Student: The target is a MarR family winged helix-turn-helix transcriptional regulator from Actinomycetes.

Target sequence: MPPDRASLTAAVGAALADLQAAYDDRDRALAEALGINRTDLRCLDLIVRGGPQTATELGARLHLTRGSMTTLIDRLELAGYVERQDDPHHGRRKLVTPTETLFEALRPLLKAAVDNGHARLAKYKVAELQLIFDFLRDTLSGQSAVVEAIRAVGLRSPESQAAPLPR

Starting minibinder: NTEAYKAKIFVKKEKFLYSIASEDASPSEKIFVLSLFIFKAQEKLRKNPDDPEARKVYEKYIKELEKEREEAEKELQ

The predicted pose of the binder on its target:
């Protein structure tokens, strides 16, 4: 029996949930391979994508206290993944900067992403890629609405219900 | 100034990531990688059209893409 609209809509929704779970698994595996926790990995992601930042800027984005942020950066510096560098134009300001050691440790992820992305995307025509891109863009926009709806229901924050932030 | 310093670090990072991603790649795989890095540079220029480091990266990778497209066409012959 050919799939109908309802069944395909459900399958797409299930596939998005499965994809999210797969990314969570990837992040867990990456954190384990790097010898760091999930919050540490989130910090590295912010630095790699956004470039050098102060501890204060990173702490605000991670919702960490000053003391927790200092401990996190110390841990990443000890592991060799970041370094504190003086801003050459602001001698009292330190920027947390990613190291070449971090990028070498990320090498297998980069290679896998390129190989998988190239192979899977090469079979689609341009119009099909446009449709996929439009769907993903719309889905990302919809996540903001979902977040606002959750906040409007009044669910308690994870911090009030959960254990202290990971080390 | 600080923004110029951060732009230089961005370019250094992008060159390193590109070298890793393109290692041992065929011309068609390099075209895919170059397209990803060109897209990132374009987004940076969209937000700040006067970013000289992002423009240098964009122009470099466009030239490389043209070279690799010629290599890919030769493989089809």
């Amino acid at each position: 029996m050919p799939p109908d609209r309802a069944s395909l809509t459900a399958a797409v929704g299930a596939a998005l949930a499965d994809l999210q779970a797969a990314y969570d698994d990837r992040d867990r595996a990456l954190a384990e391979a790097l010898g760091i926790n999930r919050t540490d990995l989130r910090c590295l992601d912010l630095i790699v994508r956004g470039g050098p930042q102060t501890a204060t800027e990173l702490g605000a984005r991670l919702h960490l206290t000053r003391g927790s942020m200092t401990t996190l950066i110390d841990r990443l510096e000890l592991a060799g993944y970041v370094e504190r560098q003086d801003d050459p134009h602001h001698g009292r300001r330190k920027l947390v900067t990613p190291t070449e050691t971090l990028f070498e440790a990320l090498r297998p992820l980069l290679k896998a992403a390129v190989d998988n992305g190239h192979a899977r995307l090469a079979k689609y025509k341009v119009a099909e890629l446009q449709l996929i891109f439009d769907f993903l863009r719309d889905t990302l926009s919809g996540q903001s609405a979902v977040v606002e709806a959750i906040r409007a229901v009044g669910l308690r924050s994870p911090e009030s219900q959960a254990a202290p932030l990971p080390r | 100034n600080t923004e110029a310093y951060k732009a230089k670090i961005f370019v250094k990072k992008e060159k390193f990531l590109y070298s890793i991603a393109s290692e041992d790649a065929s011309p068609s795989e390099k075209i895919f990688v170059l397209s990803l890095f060109i897209f990132k540079a374009q987004e940076k220029l969209r937000k700040n059209p006067d970013d000289p480091e992002a423009r240098k990266v964009y122009e470099k990778y466009i030239k490389e893409l043209e070279k690799e497209r010629e290599e890919a066409e030769k493989e089809l012959q």

Tutor: All structures and binding outcomes here come from computation, not measurement.

Student: The first mutant changes binder phenylalanine 10 to tyrosine and glutamate 29 to lysine. Phe10 has no steady contact, while Glu29 rests against target His118, near Asp115. Say whether this raises predicted binding.

Tutor: It does, making this the current lead. Lys29 forms a salt bridge with target Asp115 and lies against Val114 and His118, while Tyr10 finds no steady partner. Turning repulsion into attraction probably helps, though neither substitution is tested alone.

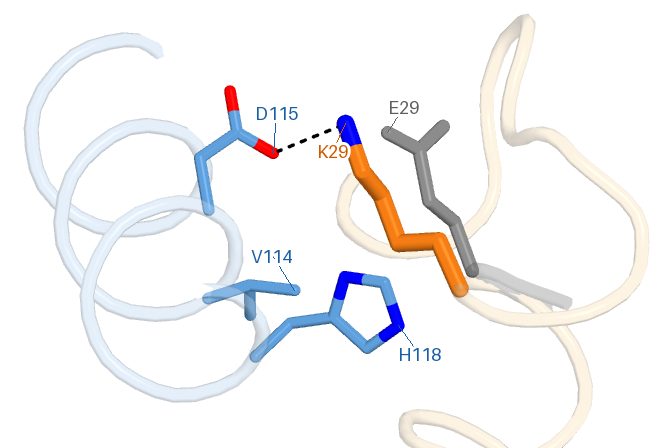
Glutamate 29 to lysine, with the old side chain gray, the new one orange, and target Val114, Asp115 and His118 blue. The close-ups each come from a single predicted structure, whose polar contacts are dashed; a bond that most other predictions lack is treated as absent in the text.

Student: Binder Leu17 touches target Phe103 and Leu110. Explain what leucine 17 to methionine does.

Tutor: It leaves predicted binding about unchanged, so the lead stays. Methionine touches the same pair, suggesting that either hydrophobic side chain suits this patch.

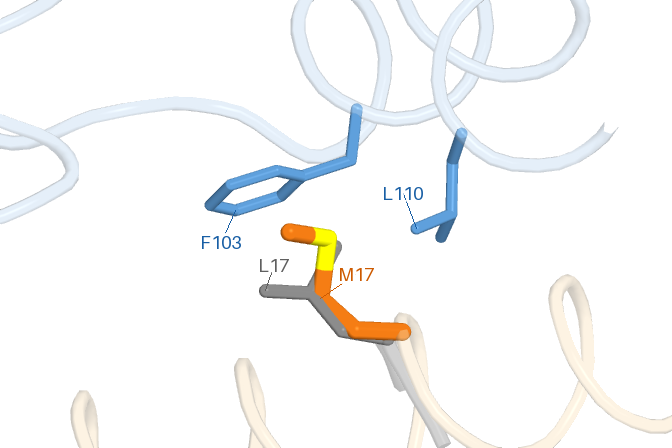
Leucine 17 to methionine, beside target Phe103 and Leu110.

Student: Binder Asn1 grazes target His89, and binder Phe16 lies against target Phe103 and Glu104. How would you categorise asparagine 1 to serine with phenylalanine 16 to arginine?

Tutor: As affinity-enhancing in the prediction, so both carry forward. Ser1 makes a backbone hydrogen bond to target His89. Arg16 still touches target Phe103 and forms salt bridges with Glu100 and Glu104. These plausibly outweigh repulsion from target Arg107, although the serine may also contribute.

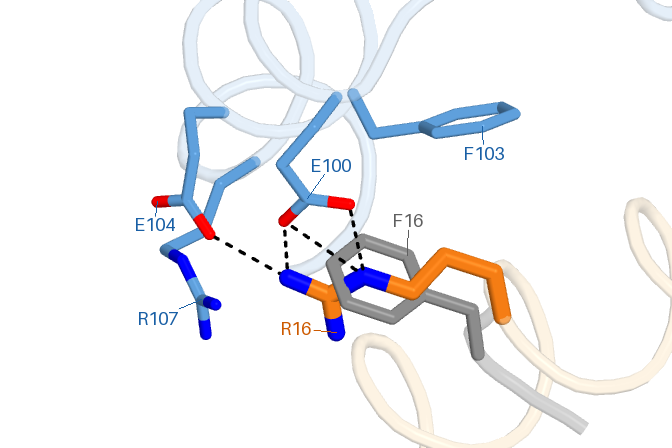
Phenylalanine 16 to arginine, among target Glu100, Phe103, Glu104 and Arg107.

Student: Binder Tyr10 now rests on target Gly50. With tyrosine 10 to asparagine, does the binder hold on as well?

Tutor: No, it is predicted to hold on far less well, with no reliable bound arrangement. Tyrosine stays. Its broad ring may cover the exposed backbone at glycine better than a small polar amide can.

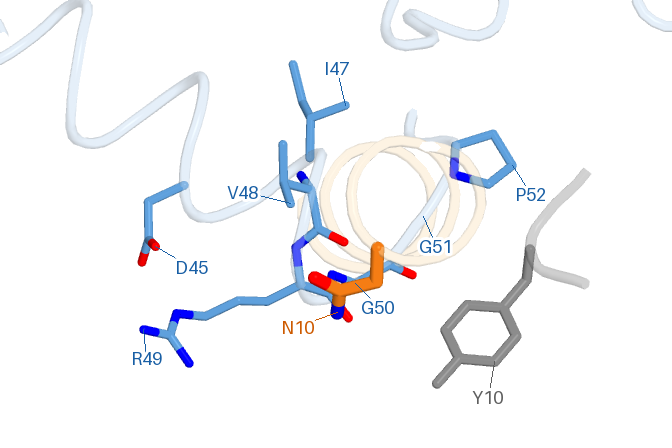
Tyrosine 10 to asparagine, overlaid on the lead's pose near target Arg49, Gly50, Gly51 and Pro52.

Student: Binder Ile9 touches target Pro52 and Thr97. Does isoleucine 9 to leucine make it stick better?

Tutor: Yes, modelled binding improves, and this becomes the current lead. Leu9 keeps only target Pro52, while binder Lys13 gains a hydrogen bond to the backbone of target Arg49. The helix may settle differently, but the contacts don't clearly explain the gain.

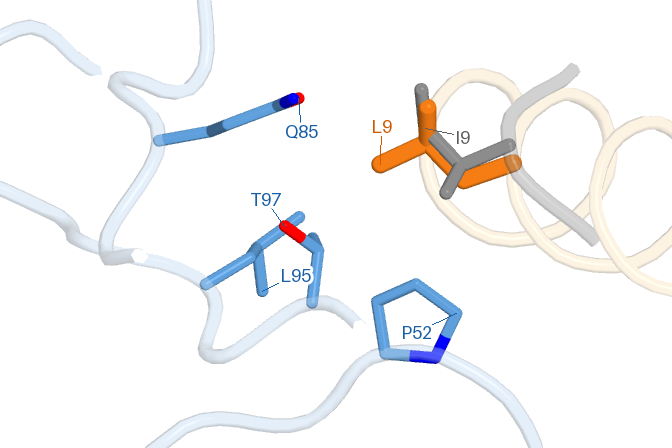
Isoleucine 9 to leucine, near target Pro52, Gln85, Leu95 and Thr97.

Student: Binder Lys13 hydrogen-bonds to the target backbone at Val48 and Arg49 and touches Val48 and Phe103. Binder Ala21 just brushes target Val114. Say whether lysine 13 to methionine with alanine 21 to valine raises binding.

Tutor: It doesn't; predicted binding is flat, and the lead stands. Met13 meets target Val48, Gly51, Pro98 and Phe103, and Val21 meets target Leu110 and Val114. However, binder Leu17 and Ile20 lose target Leu110, and binder Val33 loses target Val114, so gains and losses may cancel.

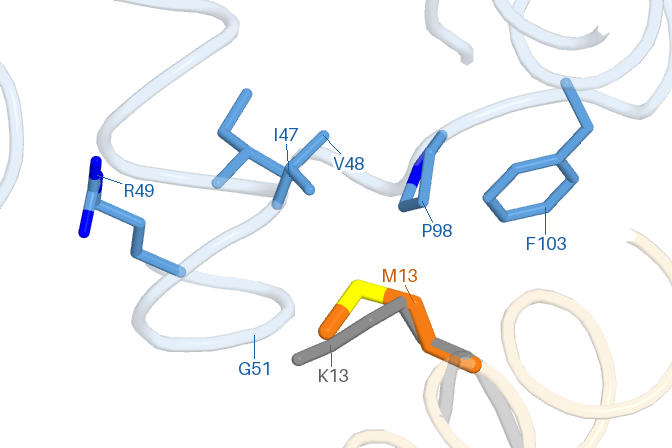
Lysine 13 to methionine, near target Val48, Arg49, Gly51, Pro98 and Phe103.

Student: Binder Phe39 has no lasting target contact. What does phenylalanine 39 to leucine do?

Tutor: It leaves computed binding much the same and isn't kept. Leu39 also lacks a partner, so this position probably contributes little to the interface.

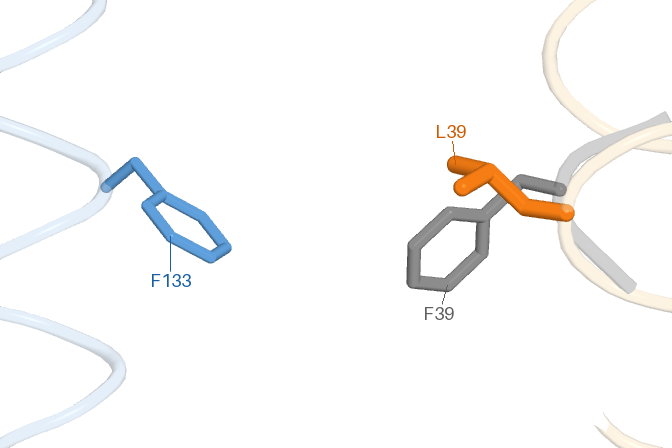
Phenylalanine 39 to leucine, with target Phe133.

Student: Categorise glutamate 14 to arginine with phenylalanine 32 to glutamine. Binder Glu14 has no steady contact, while Phe32 sits against target Val114, Gly117, His118 and Leu121.

Tutor: Strongly affinity-reducing in the prediction, and discarded. No dependable pose emerges. Removing the ring from a largely nonpolar patch is the likelier cause, but Arg14 could share the blame.

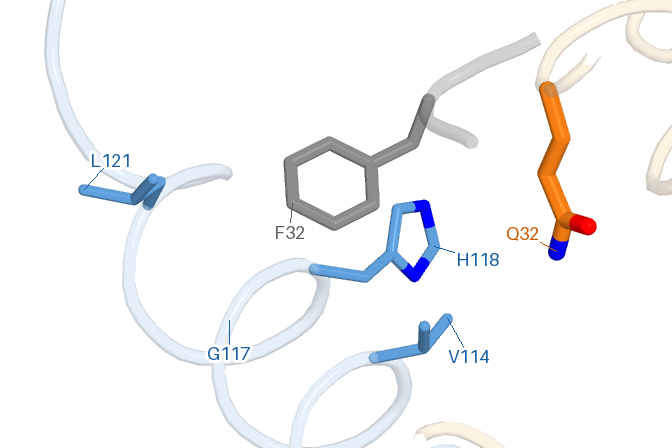
Phenylalanine 32 to glutamine, overlaid on the lead's pose by target Val114, Gly117, His118 and Leu121.

Student: Binder Ser22 has no regular target partner. Does the serine 22 to lysine mutant hold on as well as the current lead?

Tutor: Yes, about as well by prediction, so the lead is unchanged. The lysine finds no partner either, which probably explains why.

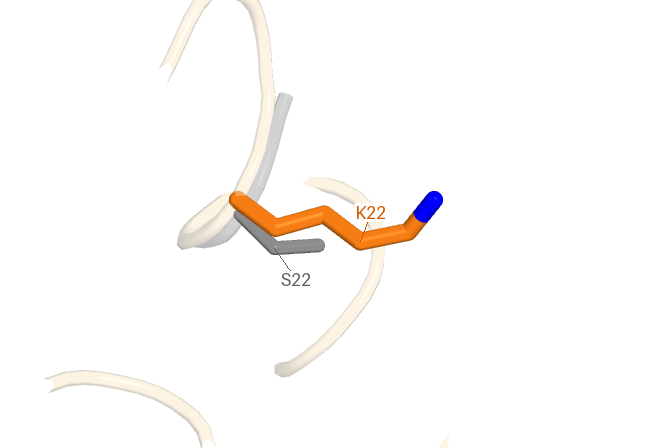
Serine 22 to lysine, with no target residue close enough to draw.

Student: Binder Lys6 pairs with target Glu57 and touches Leu95, while binder Ile20 contacts target Phe103, Arg107 and Leu110. Does lysine 6 to asparagine with isoleucine 20 to leucine improve the grip?

Tutor: No, predicted binding is far worse, and both are dropped. The binder cannot be placed with confidence. Asparagine lacks the charge for a salt bridge, and leucine branches differently from isoleucine; either could be responsible.

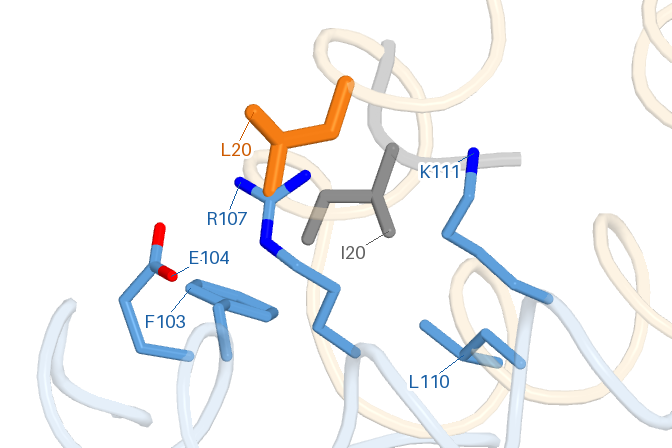
Isoleucine 20 to leucine, overlaid on the lead's pose near target Phe103, Arg107 and Leu110.

Student: Binder Glu23 has a salt bridge to target Arg107 and a backbone hydrogen bond to Lys111. Binder Phe32 covers the patch around target Gly117. Say whether glutamate 23 to arginine with phenylalanine 32 to tyrosine raises binding.

Tutor: It doesn't; it sharply lowers predicted binding and leaves the pose uncertain. The lead stays. Arg23 would face positive charges, and tyrosine's hydroxyl may crowd the patch, but these effects can't be separated.

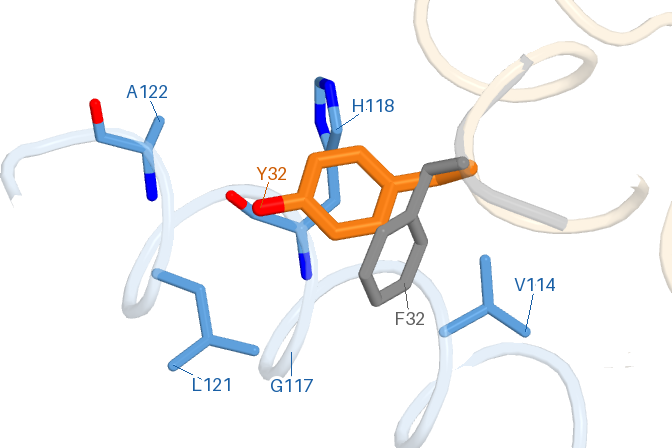
Phenylalanine 32 to tyrosine, overlaid on the lead's pose by target Val114, Gly117, His118 and Leu121.

Student: Explain the effect of leucine 17 to proline with phenylalanine 32 to lysine. Binder Leu17 touches target Phe103 and Leu110, and binder Phe32 covers that same Gly117 patch.

Tutor: The pair severely impairs modelled binding, gives no trustworthy pose and is set aside. Proline may disrupt the binder's first helix, while lysine would bring a charge onto a mostly nonpolar surface.

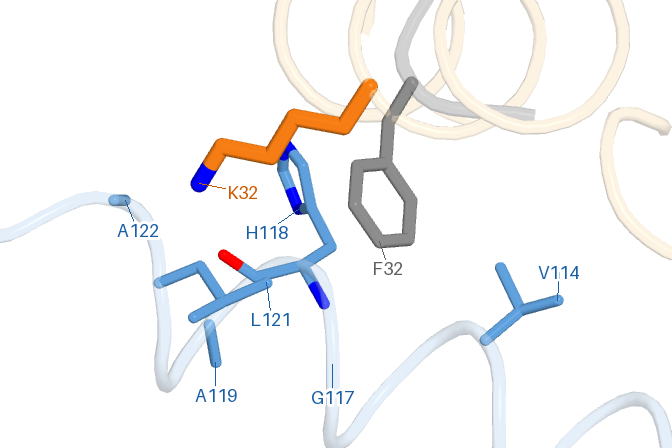
Phenylalanine 32 to lysine, overlaid on the lead's pose by target Val114, Gly117, His118 and Leu121.

Student: Binder Lys13 still bonds to the target backbone at Val48 and Arg49, and binder Leu17 still meets target Phe103 and Leu110. Categorise lysine 13 to methionine with leucine 17 to methionine.

Tutor: Predicted to be affinity-enhancing, and now the current lead. Met13 gives up those hydrogen bonds and nestles against target Val48, Gly51, Pro98 and Phe103. Met17 keeps both partners and adds target Val48. Met17 is neutral alone in an earlier lead, as is Met13 alongside Val21, so these flexible neighbours, a helical turn apart, may fit best together.

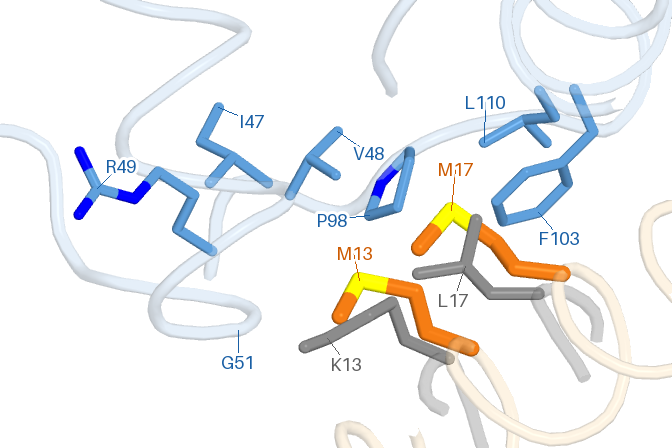
Lysine 13 to methionine and leucine 17 to methionine, near target Val48, Gly51, Pro98, Phe103 and Leu110.

Student: Binder Met17 touches target Val48, Phe103 and Leu110, and binder Lys29 pairs with target Asp115. With methionine 17 to histidine and lysine 29 to glutamine, does it hold on as well?

Tutor: No, its expected hold is far weaker, without a convincing pose, so neither is kept. A polar ring in the hydrophobic patch, the loss of the salt bridge, or both could account for it.

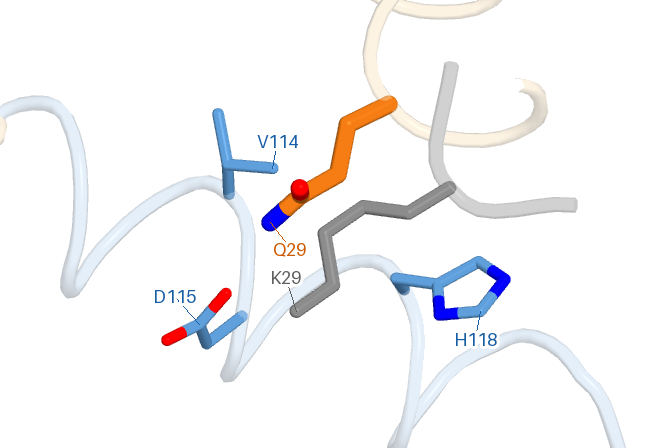
Lysine 29 to glutamine, overlaid on the lead's pose by target Val114, Asp115 and His118.

Student: Lys63 and Glu70, on the binder's third helix, make no steady target contact. Does lysine 63 to alanine with glutamate 70 to alanine make it stick better?

Tutor: No, computed binding stays roughly level, and the lead remains. Neither alanine engages the target, consistent with this helix lying outside the interface.

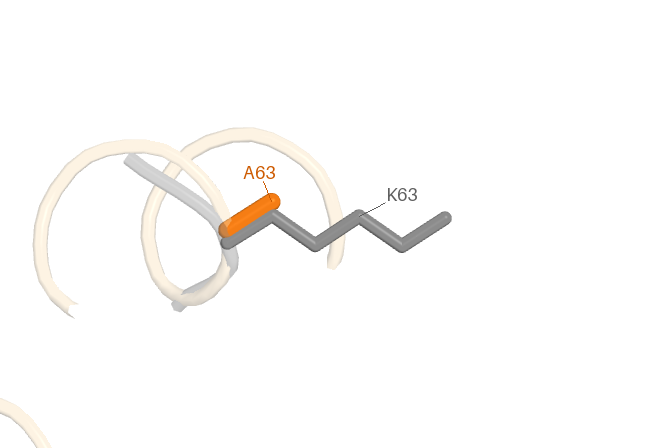
Lysine 63 to alanine, with no target residue close enough to draw.

Student: Binder Tyr5 hydrogen-bonds to target Gln85 and lies against Asp87, Pro88, His89 and Leu95. Say whether tyrosine 5 to proline raises binding.

Tutor: It doesn't; predicted binding falls steeply, so tyrosine stays. Pro5 touches only target His89. Losing the ring and its hydroxyl probably loosens this end of the interface, and proline may also distort the helix.

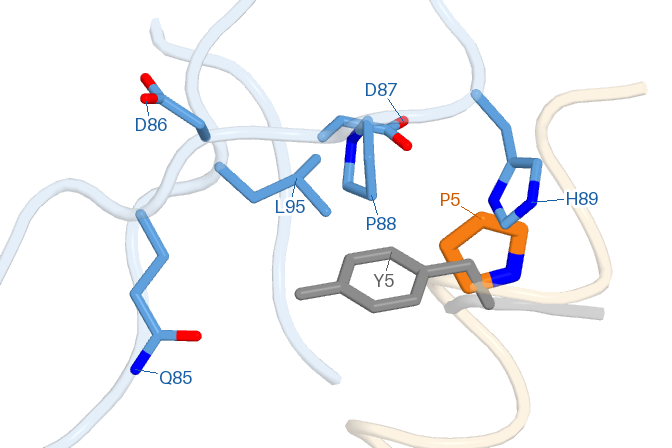
Tyrosine 5 to proline, near target Gln85, Asp87, Pro88, His89 and Leu95.

Student: Binder Tyr10 rests on target Gly50, and binder Val33 on target Val114. Explain what tyrosine 10 to asparagine with valine 33 to aspartate does.

Tutor: It impairs predicted binding and isn't adopted. Asn10 only skims target Gly51 and Pro52, and Asp33 hardly reaches target Val114, suggesting poorer packing at both sites. The contacts don't explain why the drop is milder than for Asn10 alone in an earlier lead.

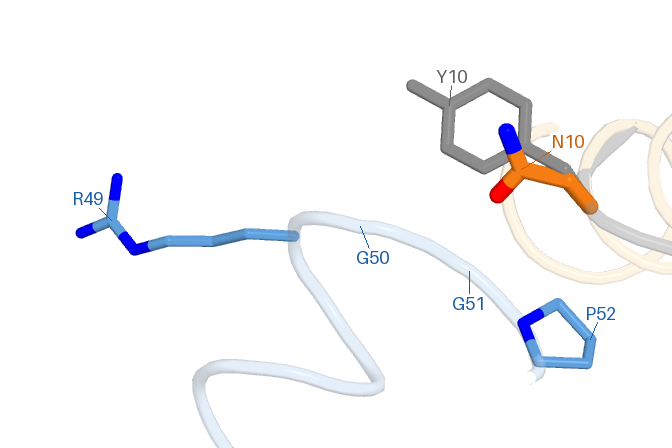
Tyrosine 10 to asparagine, near target Arg49, Gly50, Gly51 and Pro52.

Student: Which design is best overall?

Tutor: The current lead, carrying Ser1, Leu9, Tyr10, Met13, Arg16, Met17 and Lys29. It is predicted to bind far better than the start, with a confidently modelled interface.

Final sequence: STEAYKAKLYVKMEKRMYSIASEDASPSKKIFVLSLFIFKAQEKLRKNPDDPEARKVYEKYIKELEKEREEAEKELQ

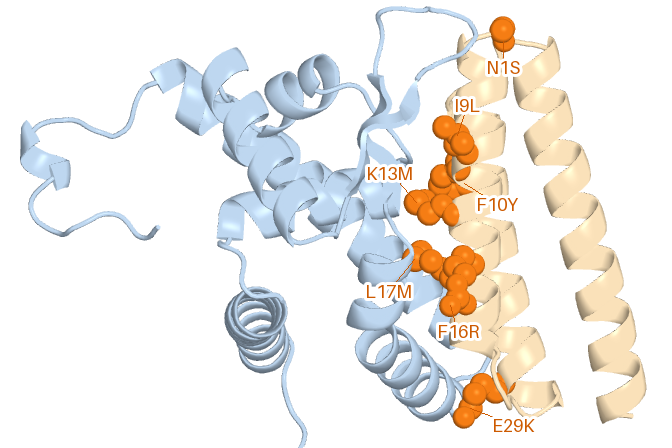
The final complex, with the target pale blue, the binder pale orange, and side chains that differ from the start as orange spheres.

Student: What does this target want from a binder?

Tutor: The predictions favor a hydrophobic stripe along the binder's first helix: Leu9 against target Pro52, then Met13, Met17 and Ile20 around target Phe103. They also favor aromatic rings, with binder Tyr5 by target Gln85 and Pro88, binder Tyr10 over target Gly50, and probably binder Phe32 by target Gly117, though it is never changed alone.

Around that core, they favor complementary charges: binder Lys6, Arg16 and Lys29 facing target Glu57, the Glu100 and Glu104 pair, and Asp115 respectively, and binder Glu23 facing target Arg107 and Lys111. Much of this evidence comes from paired substitutions.

They argue against prolines in the first helix, polar replacements on nonpolar patches, and removing or reversing paired charges. The substitutions at binder positions 22, 39, 63 and 70, which lack steady target contacts, bring no predicted gain.